A tyrosine sits on one strand of this binding site, offering a broad aromatic ring among leucines, a valine and a scattering of charged side chains. It belongs to our target, a PqqD family protein from unclassified Elusimicrobiota, possibly a single domain of the full protein.

Target sequence: MPGAEAVTWRKTGDEAVILNLETSEYYSANETGTFIWEQLNAGRKAGRIAAALAEEYGIPSEQAQRDTQAFLADLARLKIIGPEALK

The binder is an antibody Fv, and it starts as: VH: EVQLVQSGAEVKKPGASVKVSCKASGYTSTFFFMHWVRQAPGQGLEWIGGIFPEKGKTYYRRKFQGRVTMTADTSTSTVYMELSSLRSEDTAVYYCARVDFLALSRSILKTYWGQGTLVTVSS VL: DVQVTQSPSSLSASVGDRVTITCRSSQSVNYSSWHLPLSWYLHKPGKAPQLLIYDISKRASGVPDRFSGSGSGTDFTLTISSLQPEDFATYYCLQGEQFILTFGQGTKVEIK

Backbone model:
């Protein structure tokens, strides 16, 4: 993941706090965002992440795909991940 | 609950340096950011800079770059701010303010403030 | 850099008055999946700043119901519905865009 050295994070409960030490910004992700974030850090690609989200939370595949892509797009916009992670 | 205790008041001459300490008690999380903020007489609150001690990363307001150094001793849960080349306009109450990233509910960062340290710069 | 501007810089009011203070940020505050909080603080000389409102509208523990916050985008408001004697202080809005805290210039609330 591009920028991984500049990013540090901790999980508290079901939520993650993510720090970007290069941009000096911080963010918190809700439970589902945290699930996506953990899958991404495990090296999974967007399609597999969406499938895991749908299975874990029992939501429609199309909704899981939209939610995953929206969250990854936010991460890319915030320079937490590179654009290649959107694939 | 985290309590922040700052070092005592200081009187300095112009050109000297001052080092203010801020010690946390009651909680030992290392996932935090420490800000330094001051208020000069008749003025509002002014951010000086901050430190993320876990990685030793510092951030200084441009106005203070070159005169301020922030350090941390994580073994004693203490953060320091040193301001050099003091001038009369540096007379202020200096506060540390701690943001504990793990002490939060979902969307909220809670900030803890030290009691303040008066630094007086006079000839 | 985020800039925060408060209005008014000072006001005179009587006990029981409704007081409204506004804060304008140079950048939009968004709290959907990502959180860029705006907070309100009370400050009295010789004391540490006291958190009143966090995340735009949420009262900190122990803060009376007369304090409320609202707003979105770039415009935010602190309201004191019925001013009490202990409320005469300077009030600050604060936005932490990054690890850099940006204070408004403050609003001093004085007794009329």

HC and LC mark the binder's heavy and light chain residues, and numbering runs sequentially along each chain, not by an antibody scheme. Every structure and binding outcome here is a computed prediction, not a measurement. Each mutant is built on the best design so far and compared with it.

What happens with HC Phe31→Arg in CDR-H1 and HC Phe101→Ile in CDR-H3?

Result: Predicted affinity is far lower. In the starting design, HC Phe31 lies against target Trp9, Arg10, Val17 and Leu19, while HC Phe101 covers target Val17, Leu19 and Tyr26. The mutant cannot be placed reliably, so its contacts are unknown. An arginine probably suits this greasy patch poorly, especially beside the target's own arginine, but either substitution could be responsible.

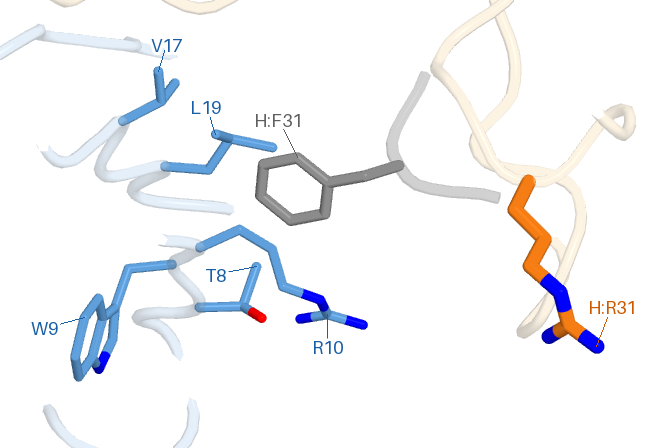
HC Phe31→Arg overlaid on the earlier pose, with the old side chain gray, the new one orange, and target Trp9, Arg10, Val17 and Leu19 blue. In every panel, a dashed line is a polar contact in that particular model; only those that persist from model to model count as bonds in the text.

How does the design fare with HC Phe31→Tyr and, in CDR-H2, HC Tyr59→Arg?

Result: This mutant is much less likely to bind, by the model. HC Tyr59 ordinarily hydrogen bonds to the backbone of target Leu21 and rests against target Ser24. No dependable pose emerges after the change. Losing that ring may be costly, as may pushing a hydroxyl into the largely nonpolar surroundings of HC position 31.

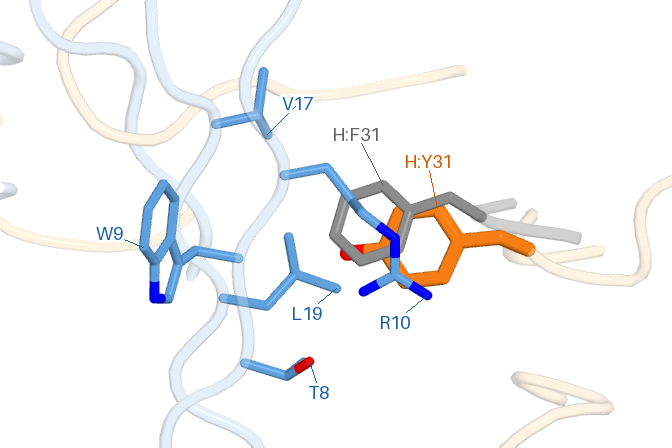
HC Phe31→Tyr overlaid on the earlier pose, beside target Trp9, Arg10, Val17 and Leu19.

What about LC Gly96→Asn and LC Gln98→Gly, both in CDR-L3?

Result: The mutant is expected to be a stronger binder, and both substitutions are kept. LC position 96 only grazes target Tyr26, before and after. LC Gln98 leans on target Glu25, whereas the glycine just brushes that strand. Elsewhere, LC His35 gains contact with target Tyr26 as HC Phe101 loses it, and LC Trp34 lets go of target Phe71 and Asp74. Relocating a glycine may help the loop settle, though the contacts do not clearly explain the gain.

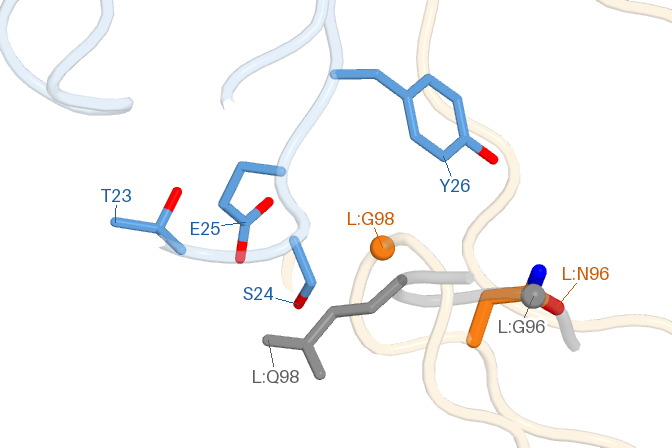
LC Gln98→Gly and LC Gly96→Asn near target Ser24, Glu25 and Tyr26.

What do LC Trp34→Phe and LC His35→Arg do in CDR-L1?

Result: Predicted affinity is essentially unchanged, and neither is adopted. LC Trp34 touches target Tyr27 and Ser28 and hydrogen bonds to the latter's backbone, while phenylalanine retains only the Tyr27 contact. The arginine lies against target Tyr26, as the histidine does. A smaller aromatic ring seems tolerable in this pairing.

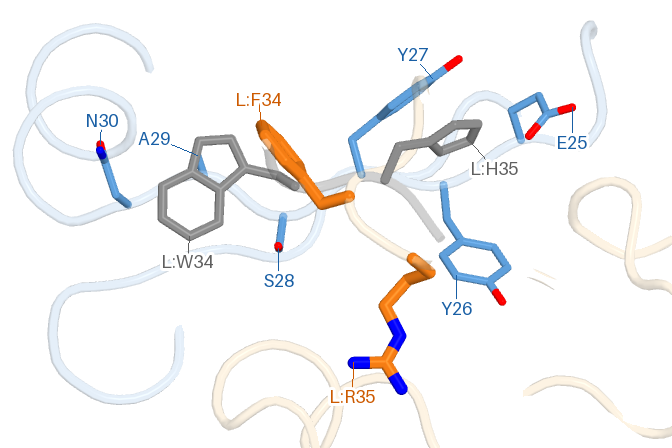
LC Trp34→Phe and LC His35→Arg alongside target Tyr26, Tyr27 and Ser28.

What follows from HC Phe31→Thr together with LC Trp34→Ser?

Result: A much weaker binder is expected. Small polar groups replace large rings, one on the target's Val17 and Leu19 patch and the other at its Tyr27 and Ser28, and the model finds no convincing placement. Lost packing is a plausible cause, though the two effects cannot be separated.

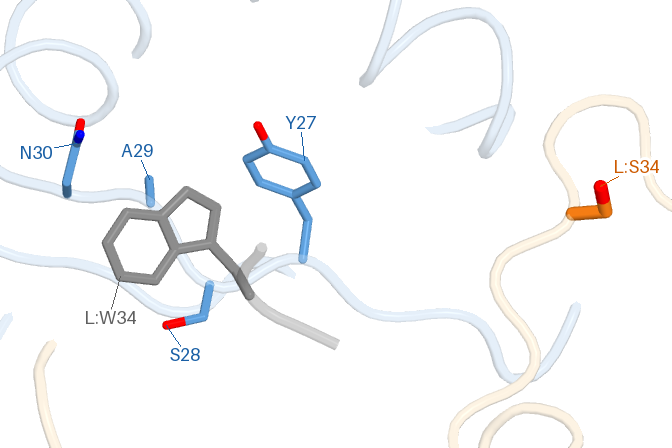
LC Trp34→Ser overlaid on the earlier pose, near target Tyr27, Ser28, Ala29 and Asn30.

How do HC Ser107→Arg in CDR-H3 and LC Glu97→Arg in CDR-L3 play out?

Result: By the model, this mutant is more likely to bind, and it becomes the best design so far. HC Ser107 has no consistent partner, but the long, positive arginine forms a salt bridge with target Glu15. LC position 97 skims target Ser24 either way. HC Ser105 also gains a hydrogen bond to target Thr12 and LC Ile100 meets target Ser24, while HC Phe101 leaves target Val17. Both substitutions may improve the charge match with a site rich in glutamate.

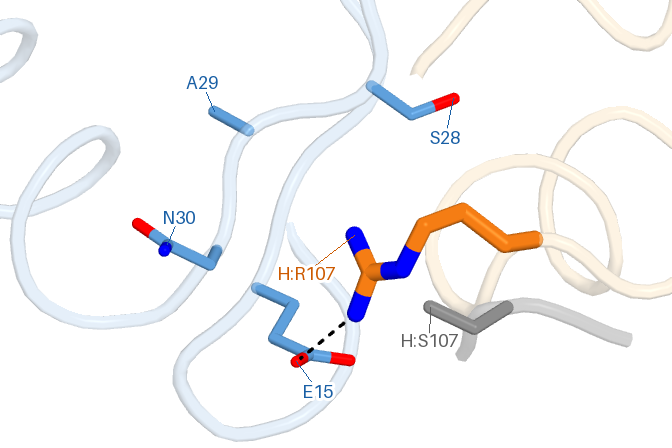
HC Ser107→Arg with target Glu15, Ser28, Ala29 and Asn30.

What comes of HC Ser105→Gln in CDR-H3 plus LC Ser32→Trp in CDR-L1?

Result: Predicted affinity drops sharply. The tryptophan reaches target Tyr27, Phe71, Asp74 and Leu78, where serine merely brushes target Arg77. However, the glutamine gives up HC Ser105's hydrogen bond to target Thr12 and its fit against target Ala16 and Val17. HC Leu104 also loses a backbone hydrogen bond with target Ser28. The added contacts apparently cannot make up for a disturbed CDR-H3.

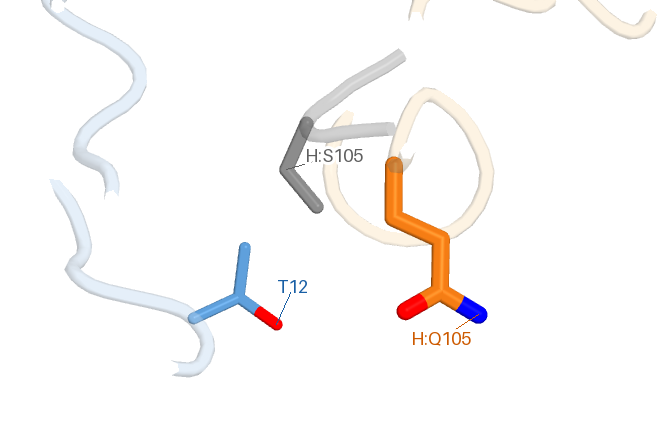
HC Ser105→Gln near target Thr12, with the previous binder overlaid on the new pose.

What if HC Phe52→Pro in CDR-H2 accompanies HC Phe101→Leu?

Result: The model rates binding as far less likely and offers no trustworthy pose. Beforehand, HC Phe52 spans target Thr8, Leu19 and Leu21, and HC Phe101 touches target Leu19. Proline removes a broad hydrophobic face and constrains the backbone, which could unseat the loop, although this mutant alone cannot assign the blame.

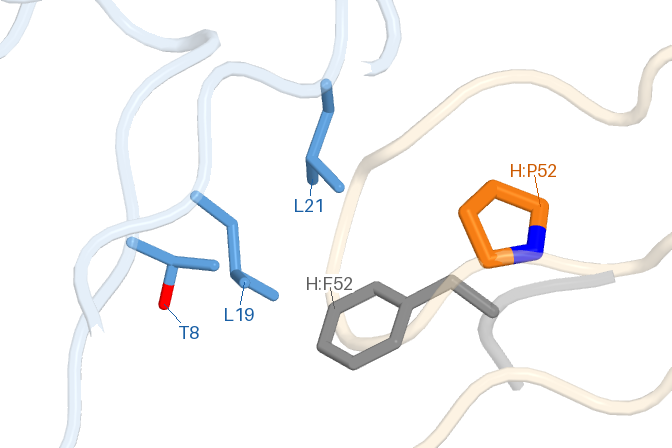
HC Phe52→Pro overlaid on the earlier pose, beside target Thr8, Leu19 and Leu21.

How does HC Phe31→Thr behave alongside LC Ile100→Asn in CDR-L3?

Result: This is expected to be a far weaker binder. The substitutions remove the ring lying on target Val17 and Leu19 and the branched side chain beside target Ser24, leaving the binding geometry unresolved. Every mutant lacking HC Phe31 has fared badly, which suggests that the ring matters, though it is never changed alone.

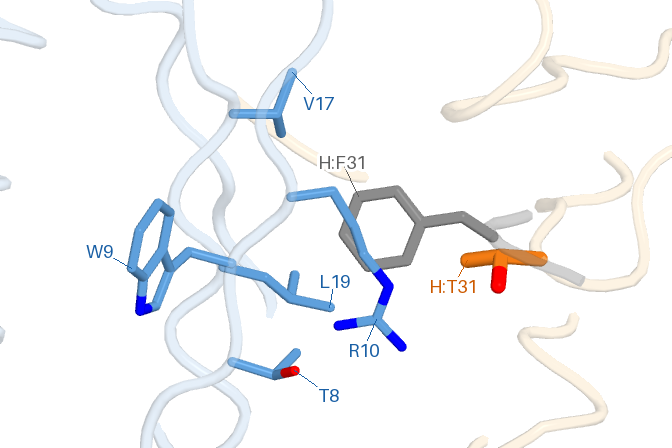
HC Phe31→Thr with target Trp9, Arg10, Val17 and Leu19.

What is the effect of HC Lys55→Asp and HC Tyr59→Phe, both in CDR-H2?

Result: Predicted affinity is much lower. Phenylalanine still sits against target Leu21 and Ser24 but has no hydroxyl to bond with the Leu21 backbone. The short aspartate hardly reaches that leucine, which the longer lysine lies against. The hydrogen bond from HC Ser105 to target Thr12 disappears too. Any of these losses may contribute.

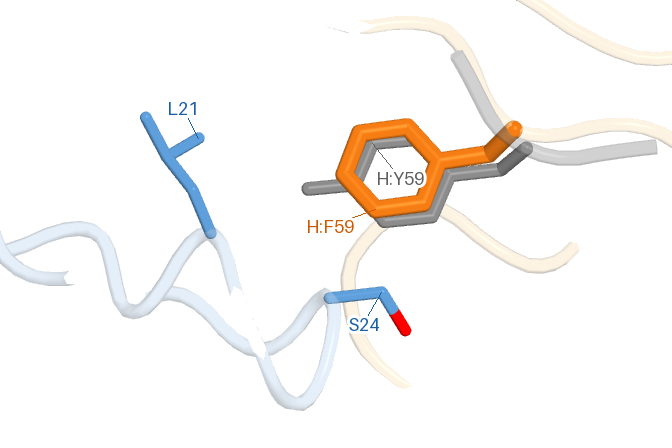
HC Tyr59→Phe beside target Leu21 and Ser24.

Where do HC Glu54→Asp in CDR-H2 and HC Phe101→Ser lead?

Result: Binding is much less likely, according to the model, and no clear pose survives. HC Glu54 normally forms a salt bridge with target Arg10, and aspartate, one carbon shorter, may struggle to reach. Serine also offers target Leu19 little of the hydrophobic surface that HC Phe101 provides.

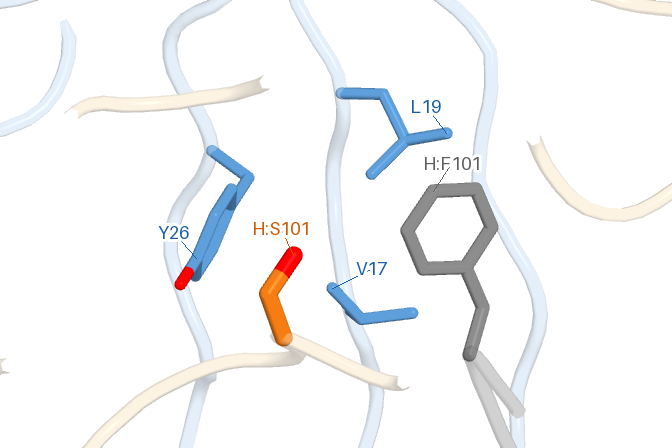
HC Phe101→Ser overlaid on the earlier pose, near target Val17, Leu19 and Tyr26.

What happens when HC Lys57→Phe in CDR-H2 joins HC Phe101→Leu?

Result: Predicted affinity is higher, and both substitutions carry forward. The new phenylalanine settles against target Leu21, which the lysine scarcely reaches, plausibly giving it a better hydrophobic partner. HC Leu101 only brushes target Val17 and Leu19. Backbone hydrogen bonds appear between LC Trp34 and target Ser28 and between LC Leu36 and target Tyr26, while LC Phe99 loses target Leu21. Since HC Leu101 is tolerated here, proline looks the likelier culprit in its earlier pairing.

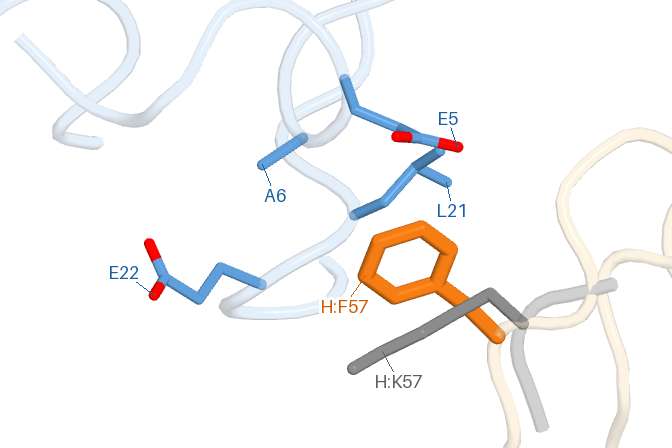
HC Lys57→Phe with target Glu5, Ala6, Leu21 and Glu22.

How about HC Ser105→Glu with LC His35→Arg?

Result: The mutant is expected to be a weaker binder. The glutamate preserves the serine's contacts and adds target Glu15 and Ser28, while LC position 35 trades packing against target Tyr26 for a salt bridge with target Glu25. But HC Arg107 loses its bridge to target Glu15, and LC Ile100 leaves target Ser24. Placing a negative charge next to target Glu15 may outweigh the gains.

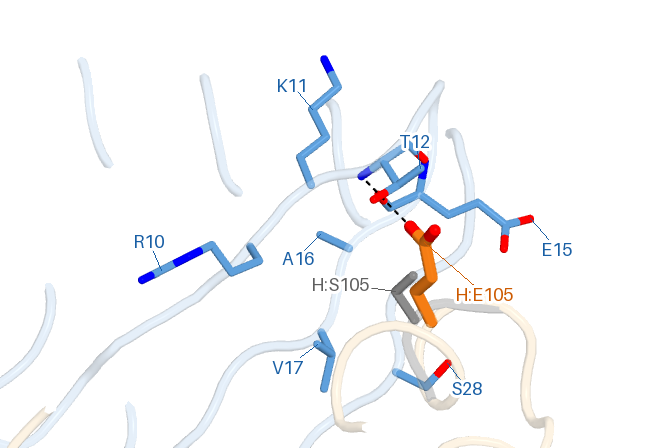
HC Ser105→Glu among target Thr12, Glu15, Ala16, Val17 and Ser28.

What do LC Ser33→Phe in CDR-L1 and LC Ile100→Pro bring?

Result: Predicted affinity falls steeply. Unlike the unengaged serine, the phenylalanine makes a backbone hydrogen bond with target Asn30 and nestles among target residues including Ile36, Ala70 and Phe71. The proline loses touch with target Ser24. The whole binder shifts, pulling HC Phe52 off target Thr8 and Leu21, and HC Lys55 off that same leucine. The new patch seems a poor trade for the CDR-H2 grip.

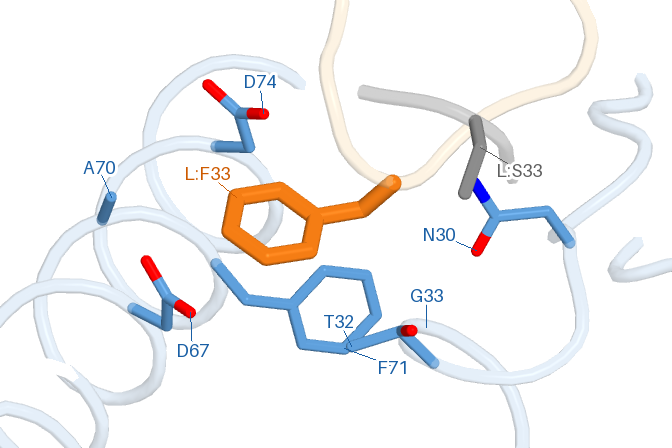
LC Ser33→Phe near target Asn30, Ala70 and Phe71, with the previous binder overlaid on the new pose.

How does the design respond to HC Glu54→Ile and, in CDR-H3, HC Leu102→Pro?

Result: It is far less likely to bind, by the model. Both original residues engage target Arg10, the glutamate through charge and the leucine through packing. Isoleucine cannot form a salt bridge, and proline may distort the loop, but without a reliable pose the explanation stays tentative.

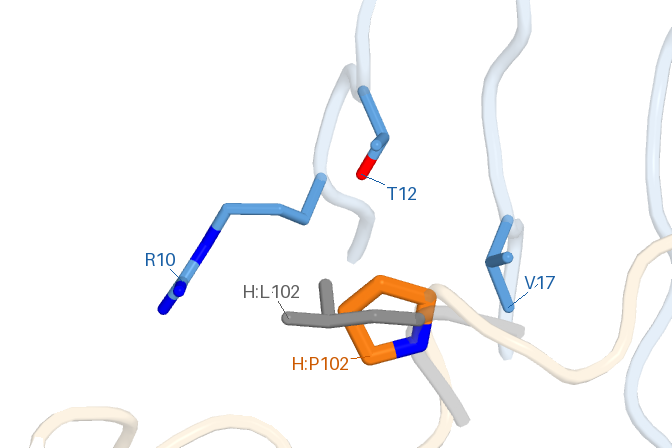
HC Leu102→Pro with target Arg10, Thr12 and Val17.

The best design overall combines HC Lys57→Phe, HC Phe101→Leu and HC Ser107→Arg with LC Gly96→Asn, LC Glu97→Arg and LC Gln98→Gly. It is expected to be a much stronger binder than the start, with moderate confidence in its modelled interface.

Final sequence: VH: EVQLVQSGAEVKKPGASVKVSCKASGYTSTFFFMHWVRQAPGQGLEWIGGIFPEKGFTYYRRKFQGRVTMTADTSTSTVYMELSSLRSEDTAVYYCARVDLLALSRRILKTYWGQGTLVTVSS VL: DVQVTQSPSSLSASVGDRVTITCRSSQSVNYSSWHLPLSWYLHKPGKAPQLLIYDISKRASGVPDRFSGSGSGTDFTLTISSLQPEDFATYYCLQNRGFILTFGQGTKVEIK

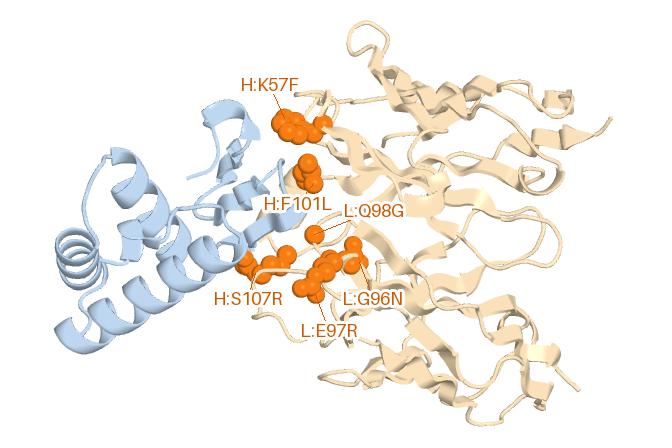
The final complex, with the target pale blue, the binder pale orange and the side chains that differ from the start as orange spheres.

So what does this target want? Substitutions always come in pairs here, so preferences at single positions are inferences. The predictions favor aromatic cover over target Val17, Leu19 and Leu21, supplied by HC Phe31, HC Phe52 and HC Phe57, with HC Tyr59 adding a hydroxyl for the target backbone. Leucine can serve at HC position 101.

Around that patch, they favor matched polar partners: HC Glu54 for target Arg10, with HC Leu102 packed alongside, HC Arg107 for target Glu15, and the small HC Ser105 for target Thr12. The target strand from Ser24 to Ser28 is held by backbone hydrogen bonds involving HC Leu104, LC Trp34, LC Leu36 and LC Phe99, with rings and leucine against its tyrosines.

The predictions argue against replacing HC Phe31 with polar side chains, introducing prolines at loop contacts, or putting an acid beside target Glu15. They also disfavor chasing new surface with bulky CDR-L1 residues when the heavy chain loses its contacts in exchange.